# Fitting a helical minibinder to a CHAD domain-containing protein

A protein surface that mixes oily and charged groups poses an awkward chemical problem: a partner must bury the hydrocarbon without stranding polar groups away from water. The site considered here, on a CHAD domain-containing protein from the FCB group, was such a surface, a largely helical patch of leucines, valines and tyrosines interspersed with charges.

Target sequence: MALDATGTVPLDYSLKLEIKFPGGLPSRKATVAILRHLTSVMRANEEGIKADLDREFLHDFRVAVRKVRSALAQIKGVFPPEFTAQFRTDMASIGRSTNRLSDLDVYLLNREEYVELVPEHLRPGVDTLFSYLTSARKRKKGRVKRYLNNAAYRDTISHWE

Starting 63-residue minibinder: SNMTKKELKENMAKMMIETAEELMAAGKATKEHLELWLVQINGGEPTERSEKVKAQIEKELAK

Nothing was measured: the structures and binding effects alike came from a predictive model. Each candidate introduced mutations into the binder and was compared with the baseline, the best design up to that point.

## p.Glu35Gln

Relative to the baseline, p.Glu35Gln greatly strengthened the predicted association, and it was carried forward. Glu35, in the binder's second helix, had rested against target Leu122, whereas glutamine made no steady contact. Removing a charge beside a hydrophobic residue may have lowered the cost of excluding water. The first helix also repacked, with its Met15 trading target Tyr114 and Phe130 for Asp103 and Leu104.

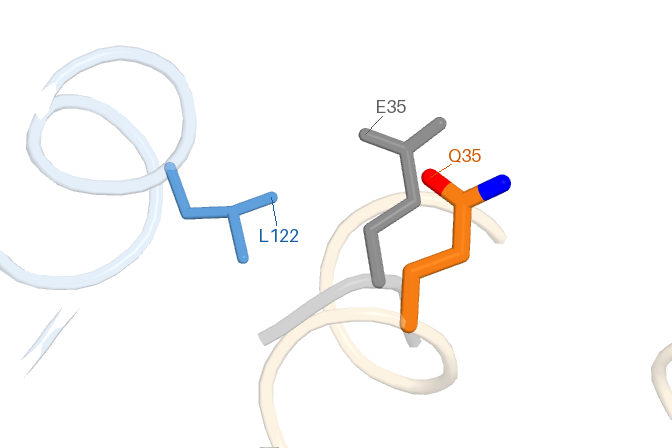
The p.Glu35Gln site near target Leu122, with the old side chain in gray, the new one in orange and target residues in blue. Dashes in these pictures mark polar contacts in a single prediction; a bond that most other predictions lack is treated as absent in the text.

## p.Met12Phe, p.Met15Val and p.Glu32Leu

Together, p.Met12Phe, p.Met15Val and p.Glu32Leu were expected to raise affinity, and all three joined the baseline. In the first helix, Phe12 kept methionine's contacts with target Tyr107, Tyr114 and Leu117 and added Asn110 and Glu113, while the smaller Val15 gave up target Leu104. In the second, Leu32 lost a hydrogen bond to the target's Gly125 backbone but packed against Pro124 as well as Gly125. Broader nonpolar packing plausibly helped, although no single mutation could be credited.

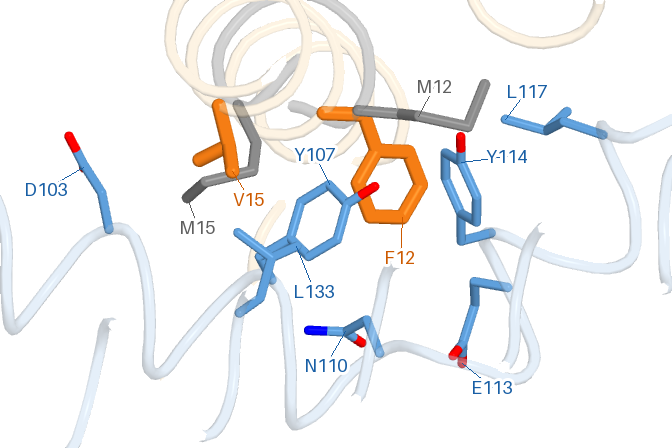
The p.Met12Phe and p.Met15Val sites among target Asp103, Tyr107, Tyr114, Leu117 and Leu133.

## p.Thr19Asn

The computed effect of p.Thr19Asn on binding was strongly unfavorable. Thr19, in the binder's first helix, had touched target Tyr132 and Leu133; asparagine retained only Leu133, which binder Val15 no longer reached. Exchanging threonine's methyl-bearing branch for a polar amide probably suited this hydrophobic patch poorly.

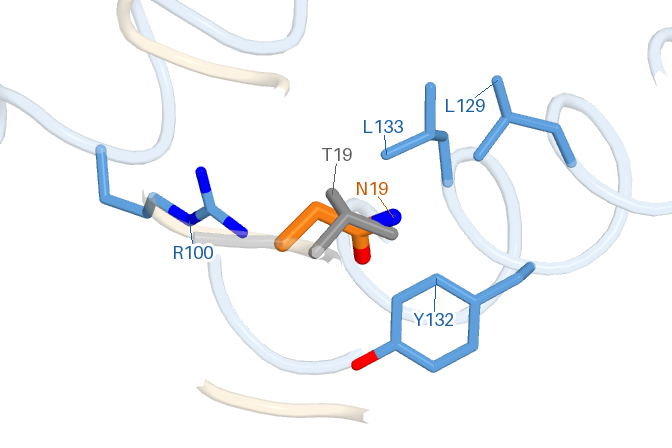
The p.Thr19Asn site beside target Tyr132 and Leu133.

## p.Phe12Leu, p.Leu23Ala and p.Leu32His

After p.Phe12Leu, p.Leu23Ala and p.Leu32His, predicted affinity was much lower. Leu12 held target Tyr107 and Tyr114 but lost Asn110, Glu113 and Leu117, and Ala23 fell short of target Tyr132. His32 formed hydrogen bonds to the target backbone at Leu122 and Gly125, which apparently could not offset the combined loss of packing.

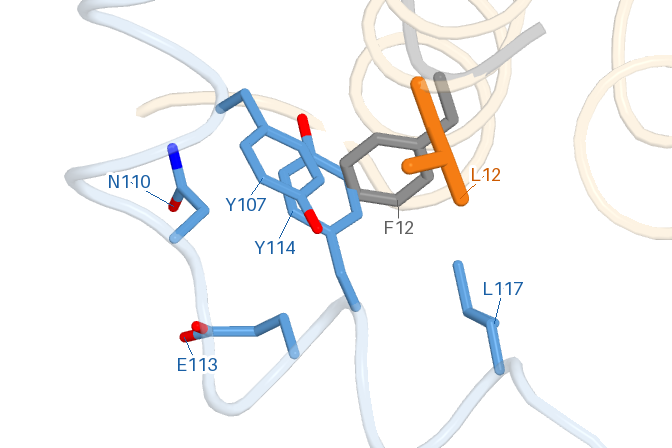
The p.Phe12Leu site with target Tyr107, Asn110, Glu113, Tyr114 and Leu117.

## p.Met3Lys, p.Phe12Met and p.Val15Trp

Incorporating p.Met3Lys, p.Phe12Met and p.Val15Trp was predicted to reduce affinity sharply. The mutations put a charge where binder Met3 had touched target Val106, removed the ring at position 12 and added bulk at 15. No reliable complex emerged, so the new contacts could not be read or the loss apportioned.

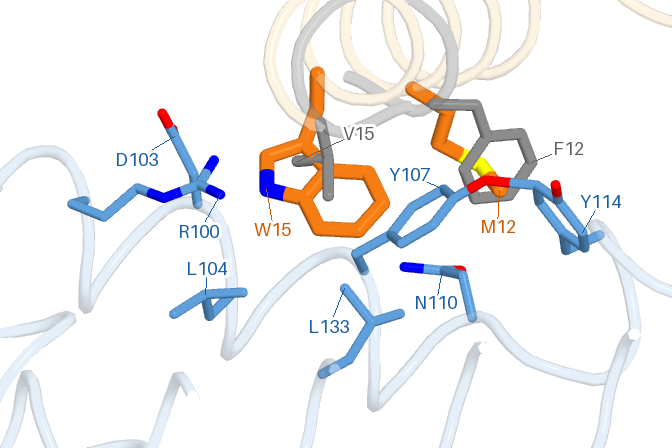
The p.Val15Trp and p.Phe12Met sites near target Asp103, Tyr107, Tyr114 and Leu133.

## p.Glu22Asn

Carrying p.Glu22Asn, the design was predicted to bind more weakly than the baseline. Glu22, in the binder's first helix, had formed a salt bridge with target Arg100 and a hydrogen bond to Tyr132. The shorter, neutral asparagine kept the hydrogen bond but not the salt bridge, suggesting that charge mattered. Binder Phe12 also slipped off target Tyr107.

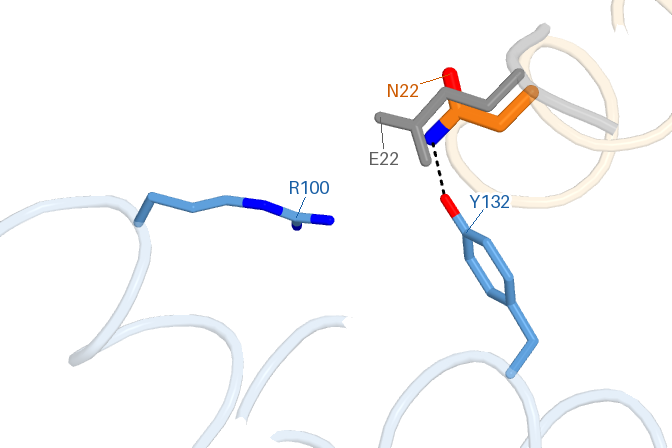
The p.Glu22Asn site with target Arg100 and Tyr132.

## p.Val15Arg

Relative to the baseline, p.Val15Arg greatly weakened the modelled association, leaving no dependable placement of the binder. Valine had packed against target Asp103, Tyr107 and Leu133. Despite the nearby aspartate, partly burying a positive charge among these neighbors was presumably too costly.

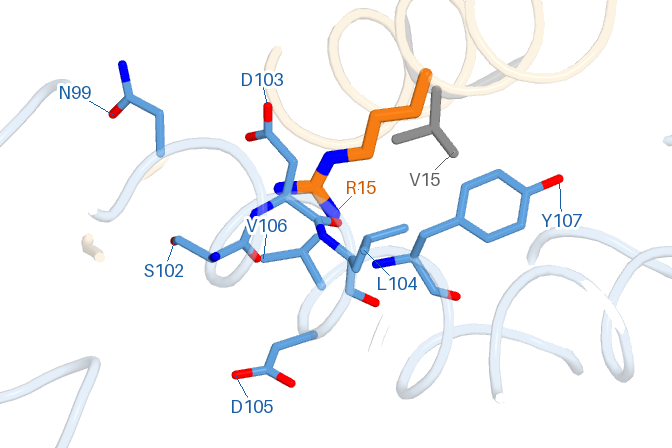
The p.Val15Arg variant laid onto the earlier design's pose, near target Asp103, Leu104 and Tyr107.

## p.Leu8Ile

The mutation p.Leu8Ile was expected to leave affinity essentially intact, and it was not adopted. Both isomers packed from the binder's first helix against target Asn110 and Glu113, so this contact seemed indifferent to where the side chain branched.

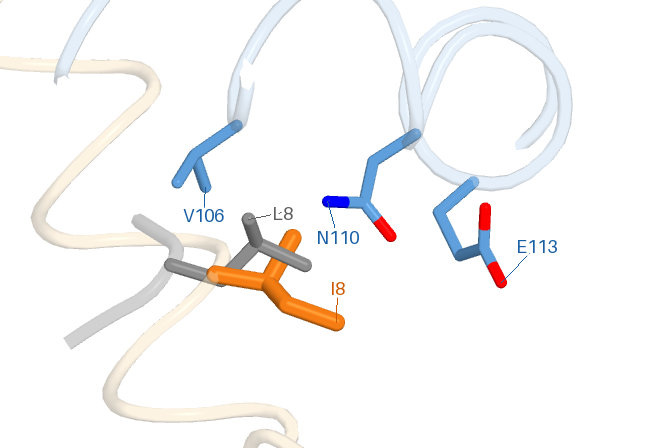
The p.Leu8Ile site beside target Val106, Asn110 and Glu113.

## p.Ser1Met

For p.Ser1Met, the predicted effect on binding was unfavorable. Serine at the binder's N-terminus had made no steady contact, whereas methionine reached target His59, outside the main site. An added contact therefore guaranteed nothing, and the contacts did not explain the decline.

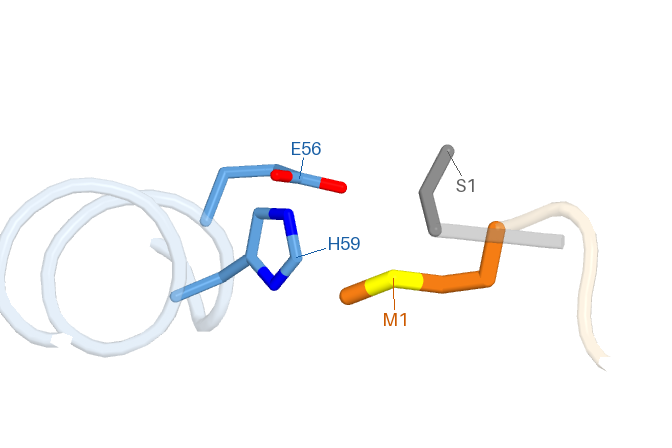
The p.Ser1Met site near target Glu56 and His59.

## p.Leu8Asn, p.Asn11Met and p.Leu32Met

After p.Leu8Asn, p.Asn11Met and p.Leu32Met, computed affinity was far lower. Asn8 left target Asn110 and Glu113 and merely grazed Val106. Met11 packed against target Asp103 and Val106 but lacked asparagine's hydrogen bond to the Asp103 backbone. Met32 preserved leucine's contacts, making the first-helix mutations the likelier causes.

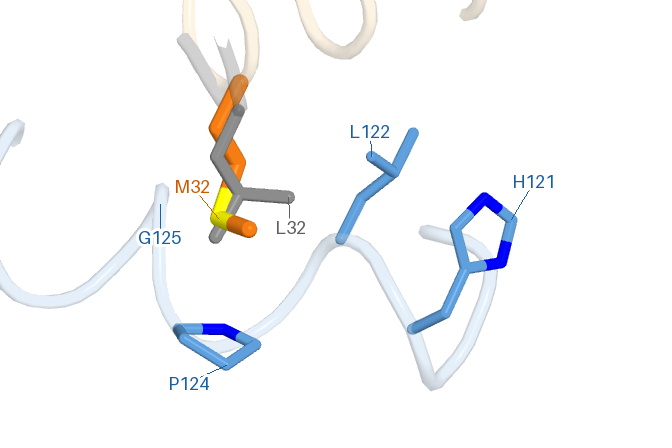
The p.Leu32Met site with target Leu122, Pro124 and Gly125.

## p.Glu10Gln

Incorporating p.Glu10Gln was not predicted to alter affinity appreciably, and the baseline stayed unchanged. Neither side chain at this first-helix position steadily touched the target, which may explain why removing the charge mattered little.

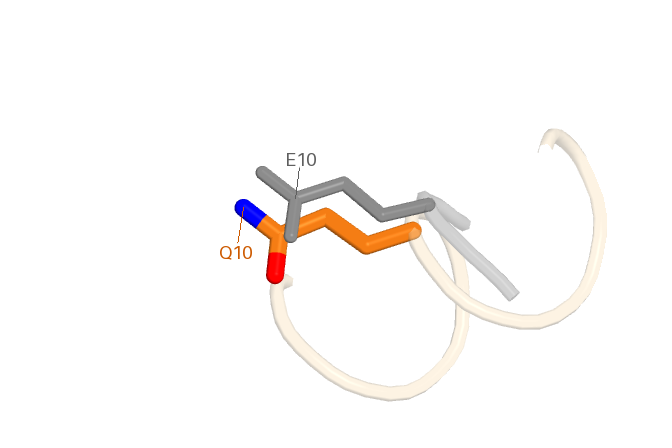
The p.Glu10Gln site, with no target residue close enough to be drawn.

## p.Phe12Val, p.Thr19Tyr and p.Leu36Val

Carrying p.Phe12Val, p.Thr19Tyr and p.Leu36Val, the design was predicted to be a much weaker binder, and its position on the target was uncertain. Valines shortened the side chains that had reached target Tyr114 and Val118, while tyrosine may have crowded target Tyr132 and Leu133. Any of these could have contributed.

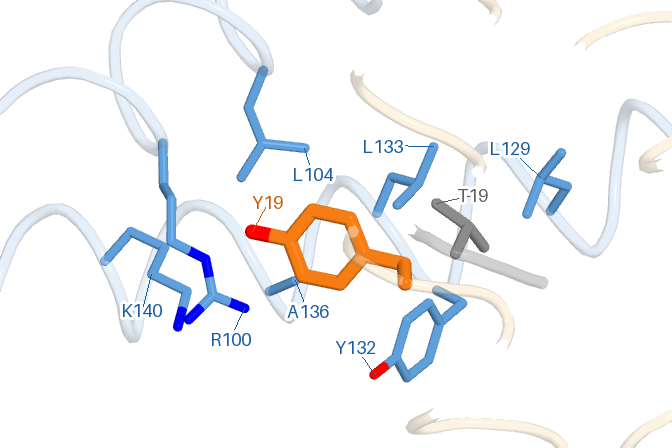
The p.Thr19Tyr site near target Arg100, Leu129, Tyr132 and Leu133.

## p.Val15Trp

Relative to the baseline, p.Val15Trp alone barely altered the predicted association, and valine was retained. The indole left target Asp103 but kept Tyr107 and Leu133 and reached Tyr114, Leu129 and Phe130. Binder Asn11 meanwhile lost its hydrogen bond to the target backbone, perhaps cancelling the gain. Tryptophan by itself thus could not account for the earlier decline alongside p.Met3Lys and p.Phe12Met.

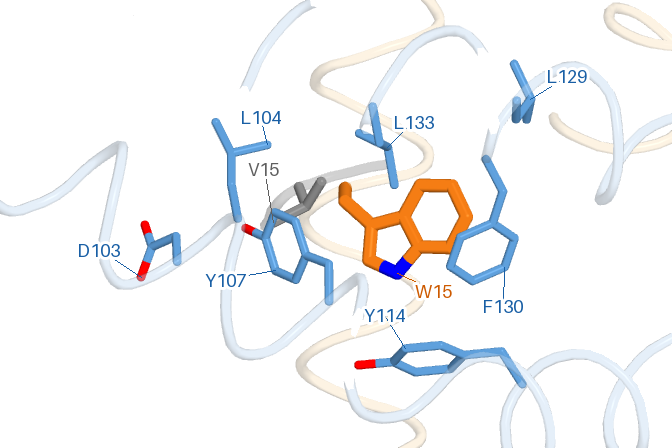
The p.Val15Trp site among target Tyr107, Tyr114, Leu129, Phe130 and Leu133.

## p.Glu22Lys, p.Leu32Phe and p.Leu36Ile

The combination of p.Glu22Lys, p.Leu32Phe and p.Leu36Ile was expected to lower affinity. Lys22 placed a positive charge near target Arg100, replacing the salt bridge, and lost the hydrogen bond to Tyr132. Phe32 and Ile36 both gained contact with target Leu122, but repulsion may have outweighed that packing.

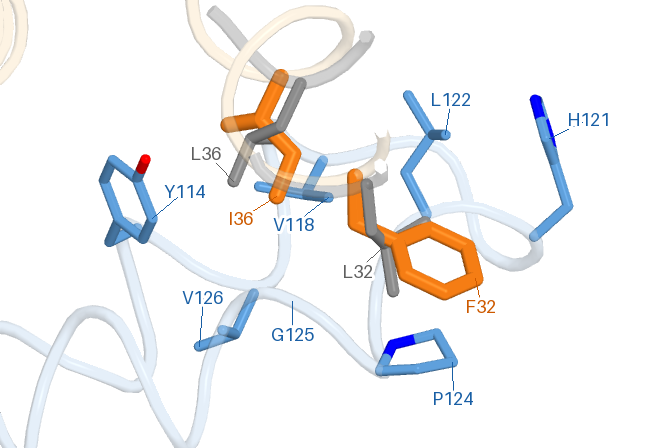
The p.Leu36Ile and p.Leu32Phe sites near target Val118, Leu122, Pro124 and Gly125.

## p.Glu22Leu

The modelled effect of p.Glu22Leu on binding was strongly unfavorable, with no trustworthy arrangement of the complex. Leucine could neither pair with target Arg100 nor hydrogen-bond to Tyr132. Asparagine had kept the latter interaction and suffered less, suggesting that both polar roles counted.

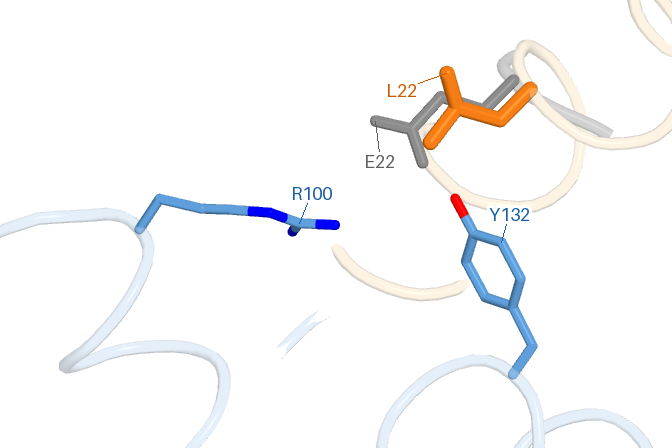
The p.Glu22Leu site with target Arg100 and Tyr132.

## p.Ser1Met, p.Asn11Ser and p.Lys52Arg

After p.Ser1Met, p.Asn11Ser and p.Lys52Arg, predicted affinity was much lower. Ser11 lost the hydrogen bond to the target's Asp103 backbone and only brushed Asp103 and Val106, probably being too short. Neither Met1 nor Arg52, in the third helix, steadily touched the target, but p.Ser1Met had been unfavorable alone and could have shared responsibility.

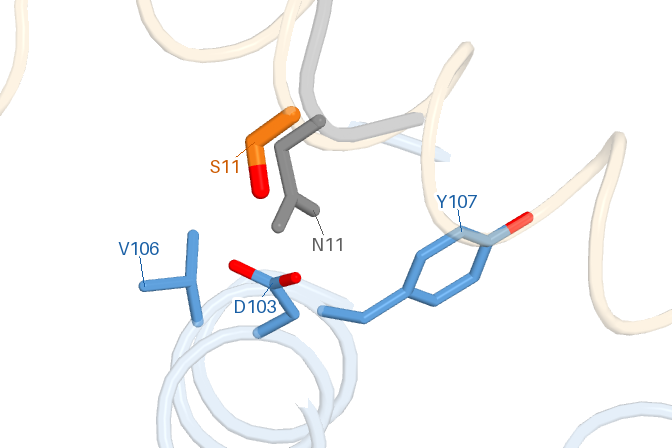
The p.Asn11Ser site beside target Asp103, Val106 and Tyr107.

## p.Met16Gly

Incorporating p.Met16Gly was predicted to boost affinity, and it entered the baseline. Neither residue at this first-helix position made steady target contact, yet binder Lys9, Glu18 and His33 gained packing against target Leu117, Arg100 and Thr128, respectively. Glycine usually destabilizes helices, but removing the side chain may have let the binder settle closer.

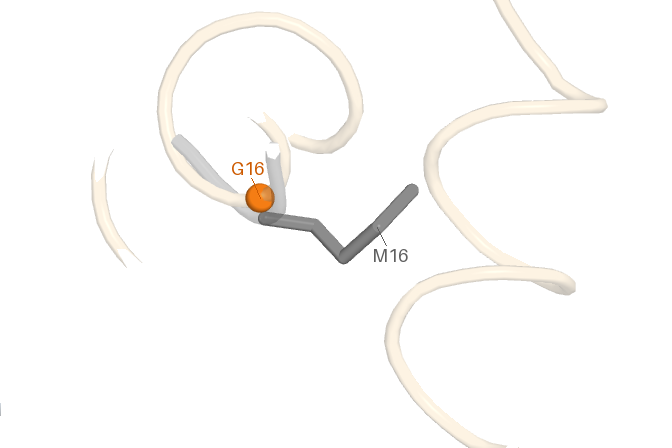
The p.Met16Gly site, with no target residue near enough to be drawn.

## p.Asn11Gln

Carrying p.Asn11Gln, the design was expected to bind less well than the baseline. Binder Asn11 had by now been hydrogen-bonding to the target backbone at both Asp103 and Tyr107; glutamine kept only the packing against Val106. Its extra methylene probably carried the amide out of position.

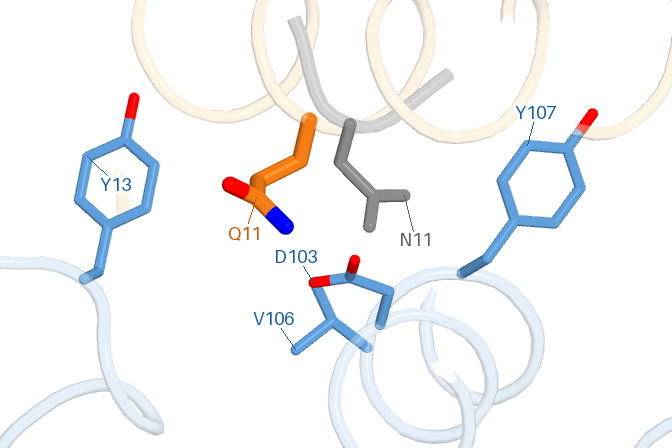
The p.Asn11Gln site with target Tyr13, Asp103, Val106 and Tyr107.

## What the predictions favored at this site

The best design combined p.Met12Phe, p.Met15Val, p.Met16Gly, p.Glu32Leu and p.Glu35Gln. It was predicted to bind far better than the starting design, through a confidently modelled interface.

Final sequence: SNMTKKELKENFAKVGIETAEELMAAGKATKLHLQLWLVQINGGEPTERSEKVKAQIEKELAK

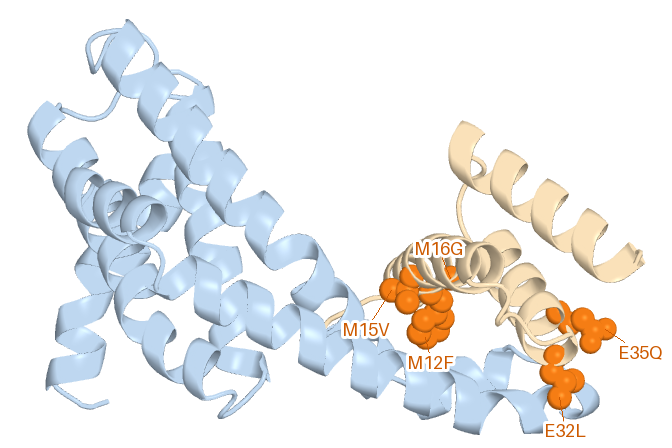
The whole final complex, with the target in pale blue, the binder in pale orange and side chains differing from the start as orange spheres.

Along the binder's first helix, the predictions favored phenylalanine at 12, spanning target Tyr107, Tyr114 and Leu117, although it was only ever changed in combinations. Position 15 accepted valine or tryptophan and position 8 leucine or isoleucine, while glycine was preferred to methionine at 16. Thr19 and Leu23 covered target Tyr132. The favored polar groups were asparagine at 11, for the target backbone, and glutamate at 22, beside target Arg100 and Tyr132. In the final model Glu22 kept its hydrogen bond to Tyr132, while binder Glu18 and Lys14 formed salt bridges with target Arg100 and Asp103, respectively.

Along the second helix, the predictions favored neutral side chains facing the target's Val118 to Val126 stretch. Glutamine at 35 had the clearest support and ultimately packed against target Leu122, alongside binder Leu32 and Leu36. Binder His33 and Gln40, never varied, added hydrogen bonds to target Thr128 and to Tyr107 and Tyr114, respectively.

The predictions argued against arginine at binder position 15, asparagine at 19, methionine at 1, loss of the acid at 22, and changing the reach of the amide at 11.